# Tuning a helical minibinder against ribosomal protein bL9

The target is large ribosomal subunit protein bL9 from a Chloroflexota bacterium, and the binder is a 75-residue helical miniprotein.

Target sequence: MLTMRVVFLENVPNVARAGEEKEVADGYGRNFLLPRKLALLATPSARRAAELEVRKRQERQERFAAELGILAQQLEGHVLTFKAKVVEEERLYGSIRDSNIAEELSRLTGLEIERKQVELEEPIRQLGEYEVTVRFGKDLAATIKVIVAQEE

Starting binder: QNATVELFEKHLTDEELEELIELIRKLRKDAGDEELKKAYKDFAEEMAKKLKGDEEGKEAVKIIAMIYQMIIHNQ

Predicted structure:
């Protein structure tokens, strides 16, 4: 099998990561990698170009993570207040569920928050203050405060 | 490292991700700028069309839309 040596500019699933240098089948290189600029023939200048791309990618990752962190911080500390009827010893007549929190938080913020984004292990059945996590992405979440107070 | 960053890198090109990052940064500093709002919405619409057939891609699009609302409704 004829091969060529290339350095990758981008991640190619199951083949290589950006910056990696390896030999590939000649047809694959000529007909897929090179035309799409996913890799370059391995020369000193191509290796330098690949190193620059890896560095730029890392810097971009860090900037995006920083922006997400800023947004997550802005969500922290939002307060929802529910007024509820009680029966005895501060026990609610009903309960406050993830769906109730999602609906009220959506109303308050203007966001479309779904019940599945509200991490509530069990319905709230007593008066008090609760910390509830709202998750928009795996690393994009905020903790809100839910206050359940007696309706008069 | 950051799963949300990885999701976006998987589905957006380097140029698209760079544009998103800059739109977030600029809009966060001037949330009332109508040109920036339009640019962000246009970007979000383009990504929605591009990623329509991919469940992970749809998740990225939802996060893009949520980011916009978080910026605009932050008081």

The binder rests on a long target helix. Its Val5, Phe8, Leu17, Leu20 and Ile21 gather around the target's Phe64, while its Asp14 and Glu18 pair with nearby target arginines. Binder helix 4 meets a greasy patch formed by the target's Leu68, Leu71, Leu75, Leu111 and Phe136.

All structures and binding effects here are computed, not measured, and may be mistaken. Each candidate is compared with the reference, the best design up to that point.

## 1. D14P, E18V and M66E

If D14P, E18V and M66E were made, predicted binding would probably be badly compromised. In the reference, binder Asp14 and Glu18 form salt bridges with the target's Arg57, Arg60 and Arg63, and Met66 lies against its Phe136. The candidate has no reliable pose. Removing those acids and putting a charge beside an aromatic ring could both hurt.

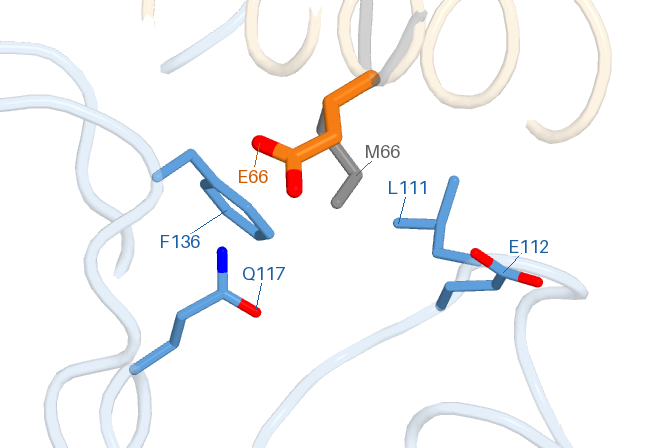
M66E, overlaid on the earlier pose near target Leu111 and Phe136, with the old side chain gray, the new one orange and target residues blue. In every panel, a dashed line is a polar contact in that particular model; some don't hold up in repeat predictions, and the text doesn't count them.

## 2. R25P

Flag on R25P: probably no change in predicted affinity. Binder position 25 only grazes the target's Glu67, as arginine or as proline. Proline can strain a helix, but no cost shows here.

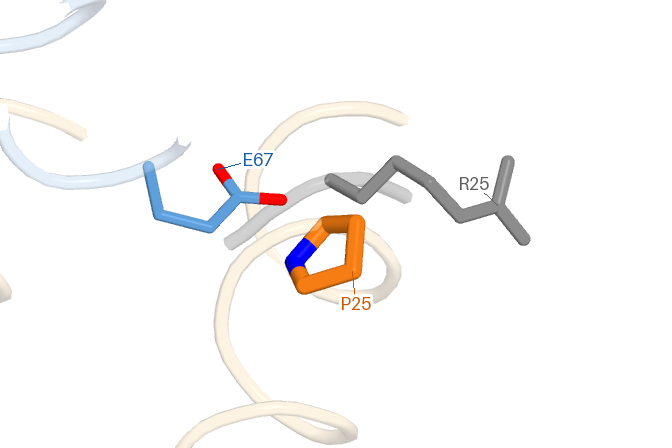
R25P beside target Glu67.

## 3. R28P

The R28P variant is predicted to bind about as well as the reference. Binder Arg28 has a salt bridge to the target's Glu67 and leans on Ile70, whereas proline just brushes Leu71 and Gln74. The bridge seems dispensable, though rearranged contacts elsewhere may compensate.

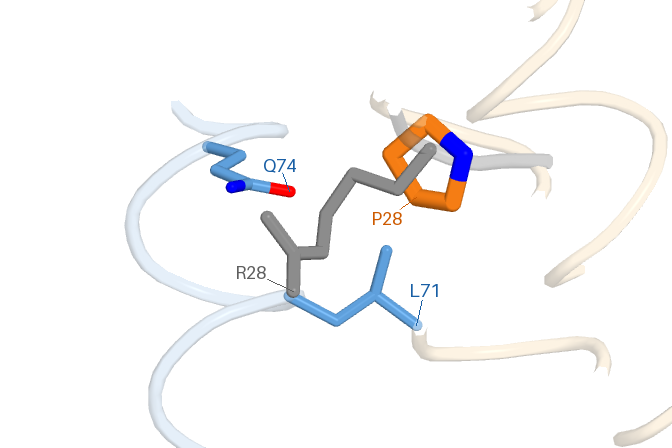
R28P near target Leu71 and Gln74, with the old binder overlaid on the new pose.

## 4. D14E

Predicted binding strength for D14E seems level with the reference. The longer acid keeps its salt bridge to the target's Arg60, trades Arg57 for Lys56, and remains near the like-charged Glu53. Either acid appears to suit this basic stretch.

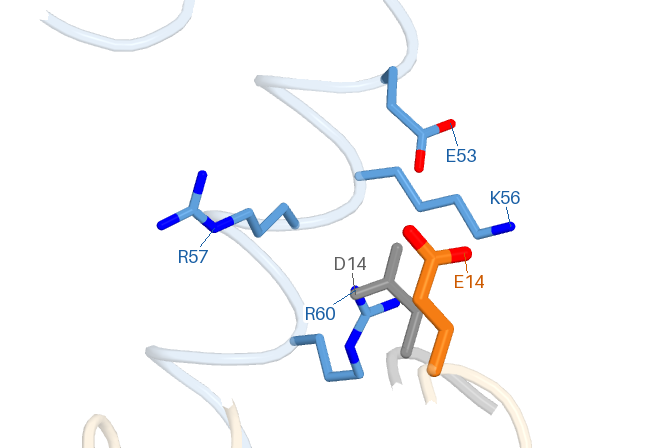
D14E among target Glu53, Lys56, Arg57 and Arg60.

## 5. H73Y

With H73Y, predicted binding would probably stay much the same. The binder's histidine rests on the target's Gly110, and tyrosine lies against Thr109 and Leu111 instead. Exchanging one loop contact for another brings no evident benefit.

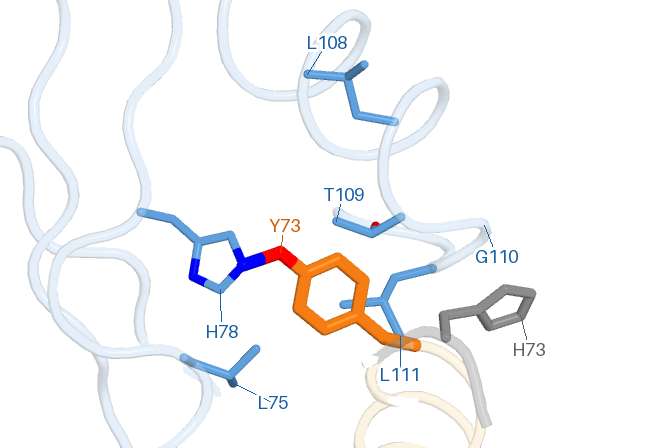
H73Y beside target Thr109, Gly110 and Leu111.

## 6. A3V

Flag on A3V: little predicted effect on affinity. Both residues touch the target's Lys138 and hydrogen-bond to Asp139 through the binder's backbone, an interaction that needs no particular side chain.

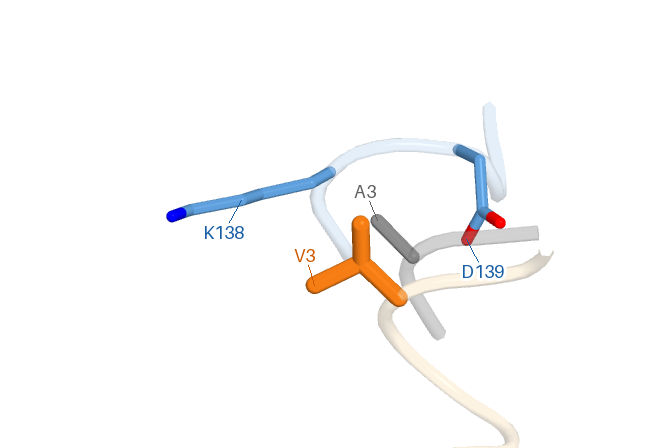
A3V next to target Lys138 and Asp139.

## 7. N2Y, M66F and I67M

The N2Y, M66F and I67M variant is predicted to bind better, and it becomes the reference. Binder position 2 moves its packing from the target's Asp139 to Ala65. Phe66 keeps the contact with target Phe136 and adds Leu111, while Met67 covers Leu68 and Leu71 as isoleucine did. An aromatic ring plausibly fills this greasy patch better, but the mutations share the credit.

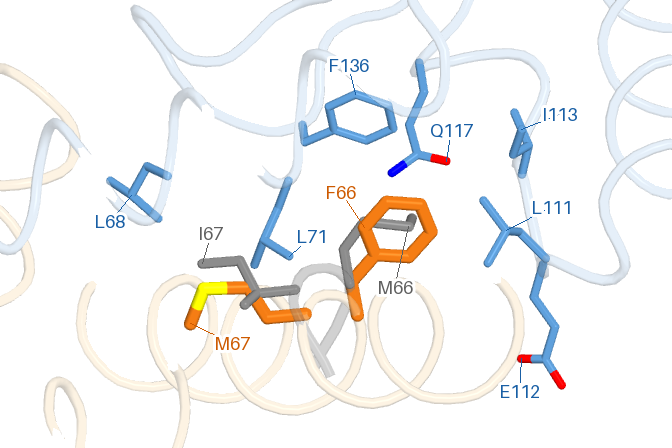
M66F and I67M against target Leu68, Leu71, Leu111 and Phe136.

## 8. A3L, R28G and Q69G

Predicted binding strength with A3L, R28G and Q69G seems far lower than the reference's. The pose shifts, and binder residues 3 and 4 lose their hydrogen bonds to the target's Asp139. Gly28 trades the target's Glu67 salt bridge for a backbone bond to Gln74, and Gly69 gives up a bond to the backbone of target Glu112. Glycines may also loosen the helices, so no single cause stands out.

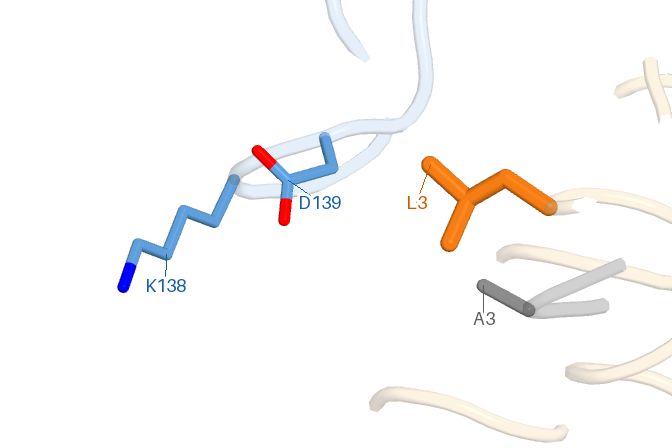
A3L near target Lys138 and Asp139.

## 9. Q1P

If Q1P were made, predicted binding would probably improve, so it is carried forward. Binder Gln1 hardly reaches the target's Asp139, whereas proline settles against Ala65 and Leu68. Its compact, nonpolar ring seems to turn a loose end into useful packing.

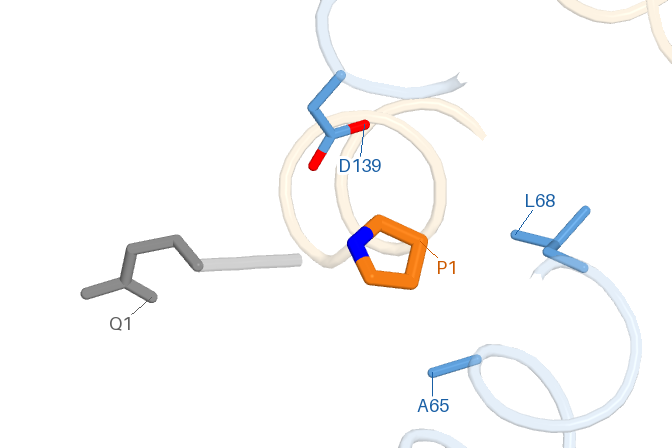
Q1P near target Ala65, Leu68 and Asp139, with the old binder overlaid on the new pose.

## 10. R25A, K49E, F66W and N74L

Flag on R25A, K49E, F66W and N74L: a predicted affinity gain, and all join the reference. Binder Trp66 keeps the target's Phe136 and exchanges Leu111 and Ile113 for Leu71, Ala72 and Leu140. Leu74 leaves the target's polar Gln74 for Leu75 and Thr109. Ala25 largely withdraws from target Glu67, and position 49 stays off the interface. The new hydrophobic packing is the likeliest explanation, though this candidate cannot separate the effects.

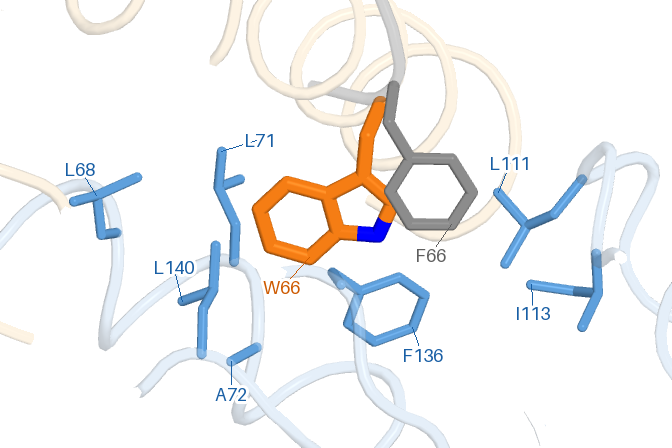
F66W among target Leu71, Ala72, Phe136 and Leu140.

## 11. K62L, M70A and L74T

The K62L, M70A and L74T variant is predicted to bind far worse than the reference. Leu62 removes a like-charge pairing with the target's Lys116 but finds no steady contact. Ala70 scarcely reaches target Leu71 and Leu111, which methionine covered, and Thr74 loses Leu75 and Thr109. Binder Trp66 also slips from target Ala72 and Leu140. The shorter side chains probably leave the patch underfilled.

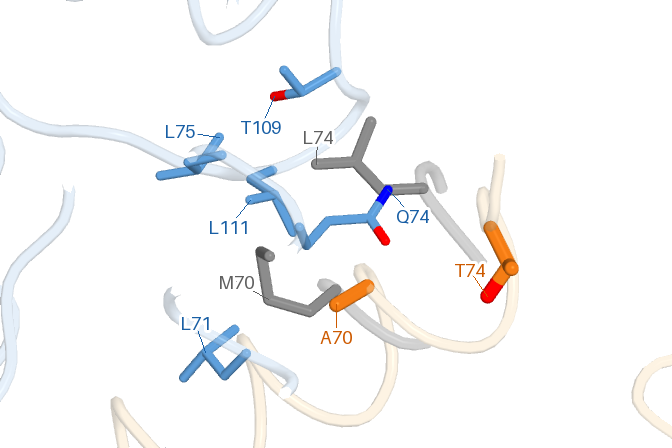
M70A and L74T facing target Leu71, Leu75, Thr109 and Leu111.

## 12. P1N, E9W, I63V and L74V

Predicted binding with P1N, E9W, I63V and L74V seems much weaker than the reference's. Binder Asn1 replaces proline's packing with hydrogen bonds to the target's Ala65 and Asp139. Trp9 touches target Gln61 but loses glutamate's hydrogen bond, and position 63 remains marginal. Val74 meets target Gln74 and Leu111 instead of Leu75 and Thr109, suggesting that reach matters alongside greasiness, though it is not tested alone.

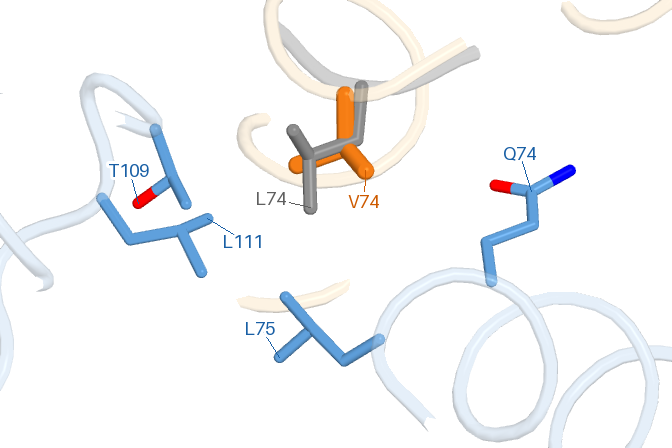
L74V near target Gln74, Leu75, Thr109 and Leu111.

## 13. V5S, W66M and M70L

With V5S, W66M and M70L, predicted binding would probably drop sharply. Binder Ser5 keeps the target's Phe64 but loses Gln61 and Ala65. Met66 retains only target Phe136, and Leu70 trades Leu71 for Leu75. The binder's Pro1 also loses its packing, so the interface appears to thin in several places.

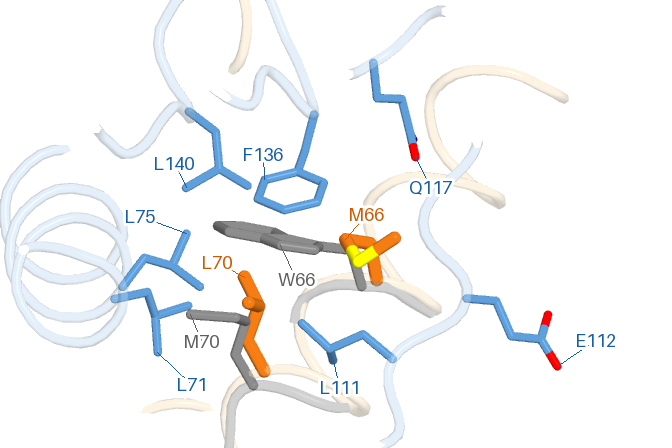
W66M and M70L near target Leu71, Leu75, Leu111 and Phe136.

## 14. W66M

Flag on W66M: a predicted affinity loss. Methionine holds the target's Phe136 but misses Leu71, Ala72 and Leu140, and binder Pro1 again comes away. Tryptophan's broad ring seems to span surfaces that a slim chain cannot. The loss is smaller than in candidate 13, so V5S, M70L or both probably added to that one.

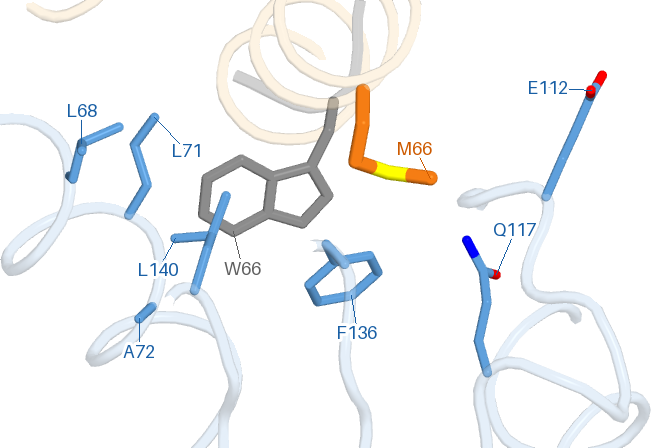
W66M among target Leu71, Ala72, Phe136 and Leu140.

## 15. Y2N, A3K, W66K and H73N

The Y2N, A3K, W66K and H73N variant is predicted to bind worse than the reference. Binder Asn2 loses its packing on the target's Ala65 and its backbone bond to Asp139, while Lys3 keeps alanine's contacts. Lys66 hydrogen-bonds to target Gln117 and the Glu112 backbone, but of tryptophan's partners keeps only Phe136. Asn73 adds a bond to the backbone of target Gly110. These polar gains apparently fail to repay the lost packing.

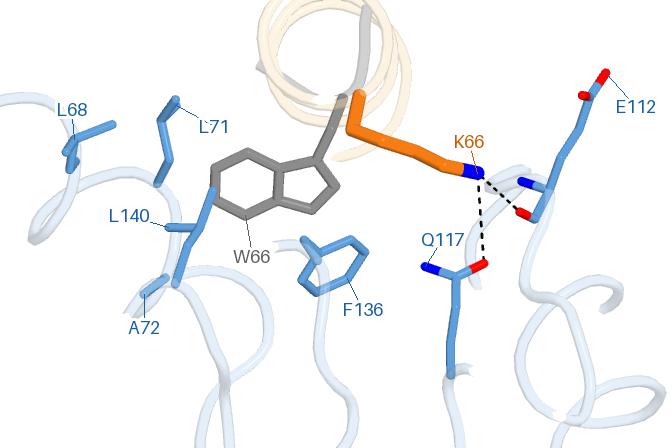
W66K near target Glu112, Gln117 and Phe136.

## 16. V5T, E9L and R28M

Predicted binding strength with V5T, E9L and R28M seems far below the reference's. Binder Thr5 loses the target's Ala65, Leu9 cannot hydrogen-bond to Gln61, and Met28 keeps Leu71 but drops Glu67 and Ile70. Since Arg28 was replaceable in candidate 3, suspicion leans toward positions 5 and 9, although that was an earlier reference.

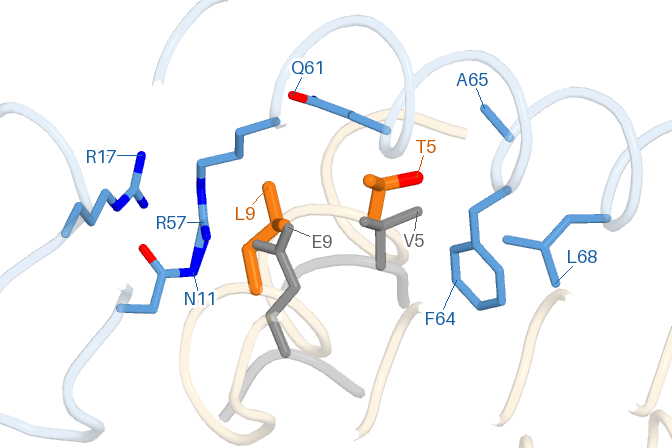
V5T and E9L beside target Gln61, Phe64 and Ala65.

## 17. L74N

If L74N were made, predicted binding would probably weaken. The binder's asparagine returns to the target's Gln74, abandoning Leu75 and Thr109. This lone reversal supports a contribution from leucine's nonpolar packing to the gain in candidate 10.

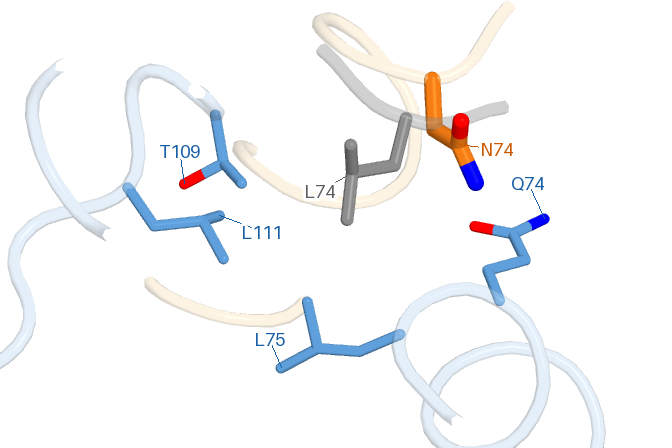
L74N near target Gln74, Leu75 and Thr109.

## What this target wants

The best design is candidate 10, which carries Q1P, N2Y, R25A, K49E, M66W, I67M and N74L relative to the start. It is predicted to bind far better than the starting binder, with a confidently modelled interface.

Final binder: PYATVELFEKHLTDEELEELIELIAKLRKDAGDEELKKAYKDFAEEMAEKLKGDEEGKEAVKIIAWMYQMIIHLQ

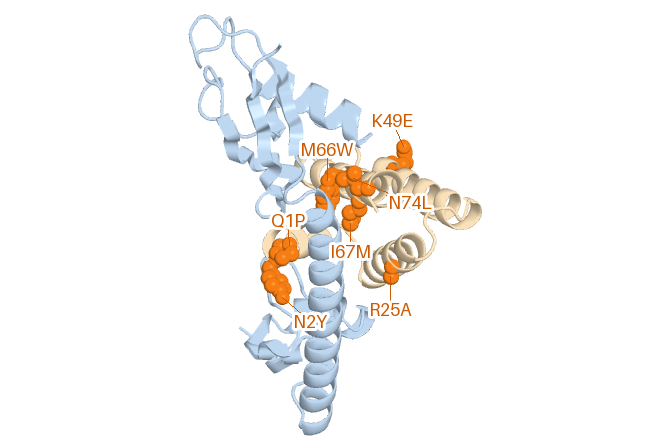
The final complex, with the target pale blue, the binder pale orange and side chains that differ from the start as orange spheres.

The predictions favor generous nonpolar coverage of the target's greasy patch. The clearest evidence, from single mutations, supports binder Trp66 reaching between target Leu71 and Phe136, Leu74 against Leu75 and Thr109, and Pro1 against Ala65 and Leu68.

Combined mutations suggest, less firmly, keeping the binder's Met70, a nonpolar Val5, a hydrogen-bonding Glu9, and acids at 14 and 18 facing the target's arginines. The best design also retains its hydrophobic cluster around target Phe64 and its N-terminal backbone bonds to target Asp139. Binder positions 25, 28 and 73 tolerate the single swaps tried.

The predictions argue against smaller or polar side chains at binder positions 66 and 74, and caution against glycines in the contact helices. On this surface, extra hydrogen bonds appear a poor substitute for well-fitted hydrophobic packing.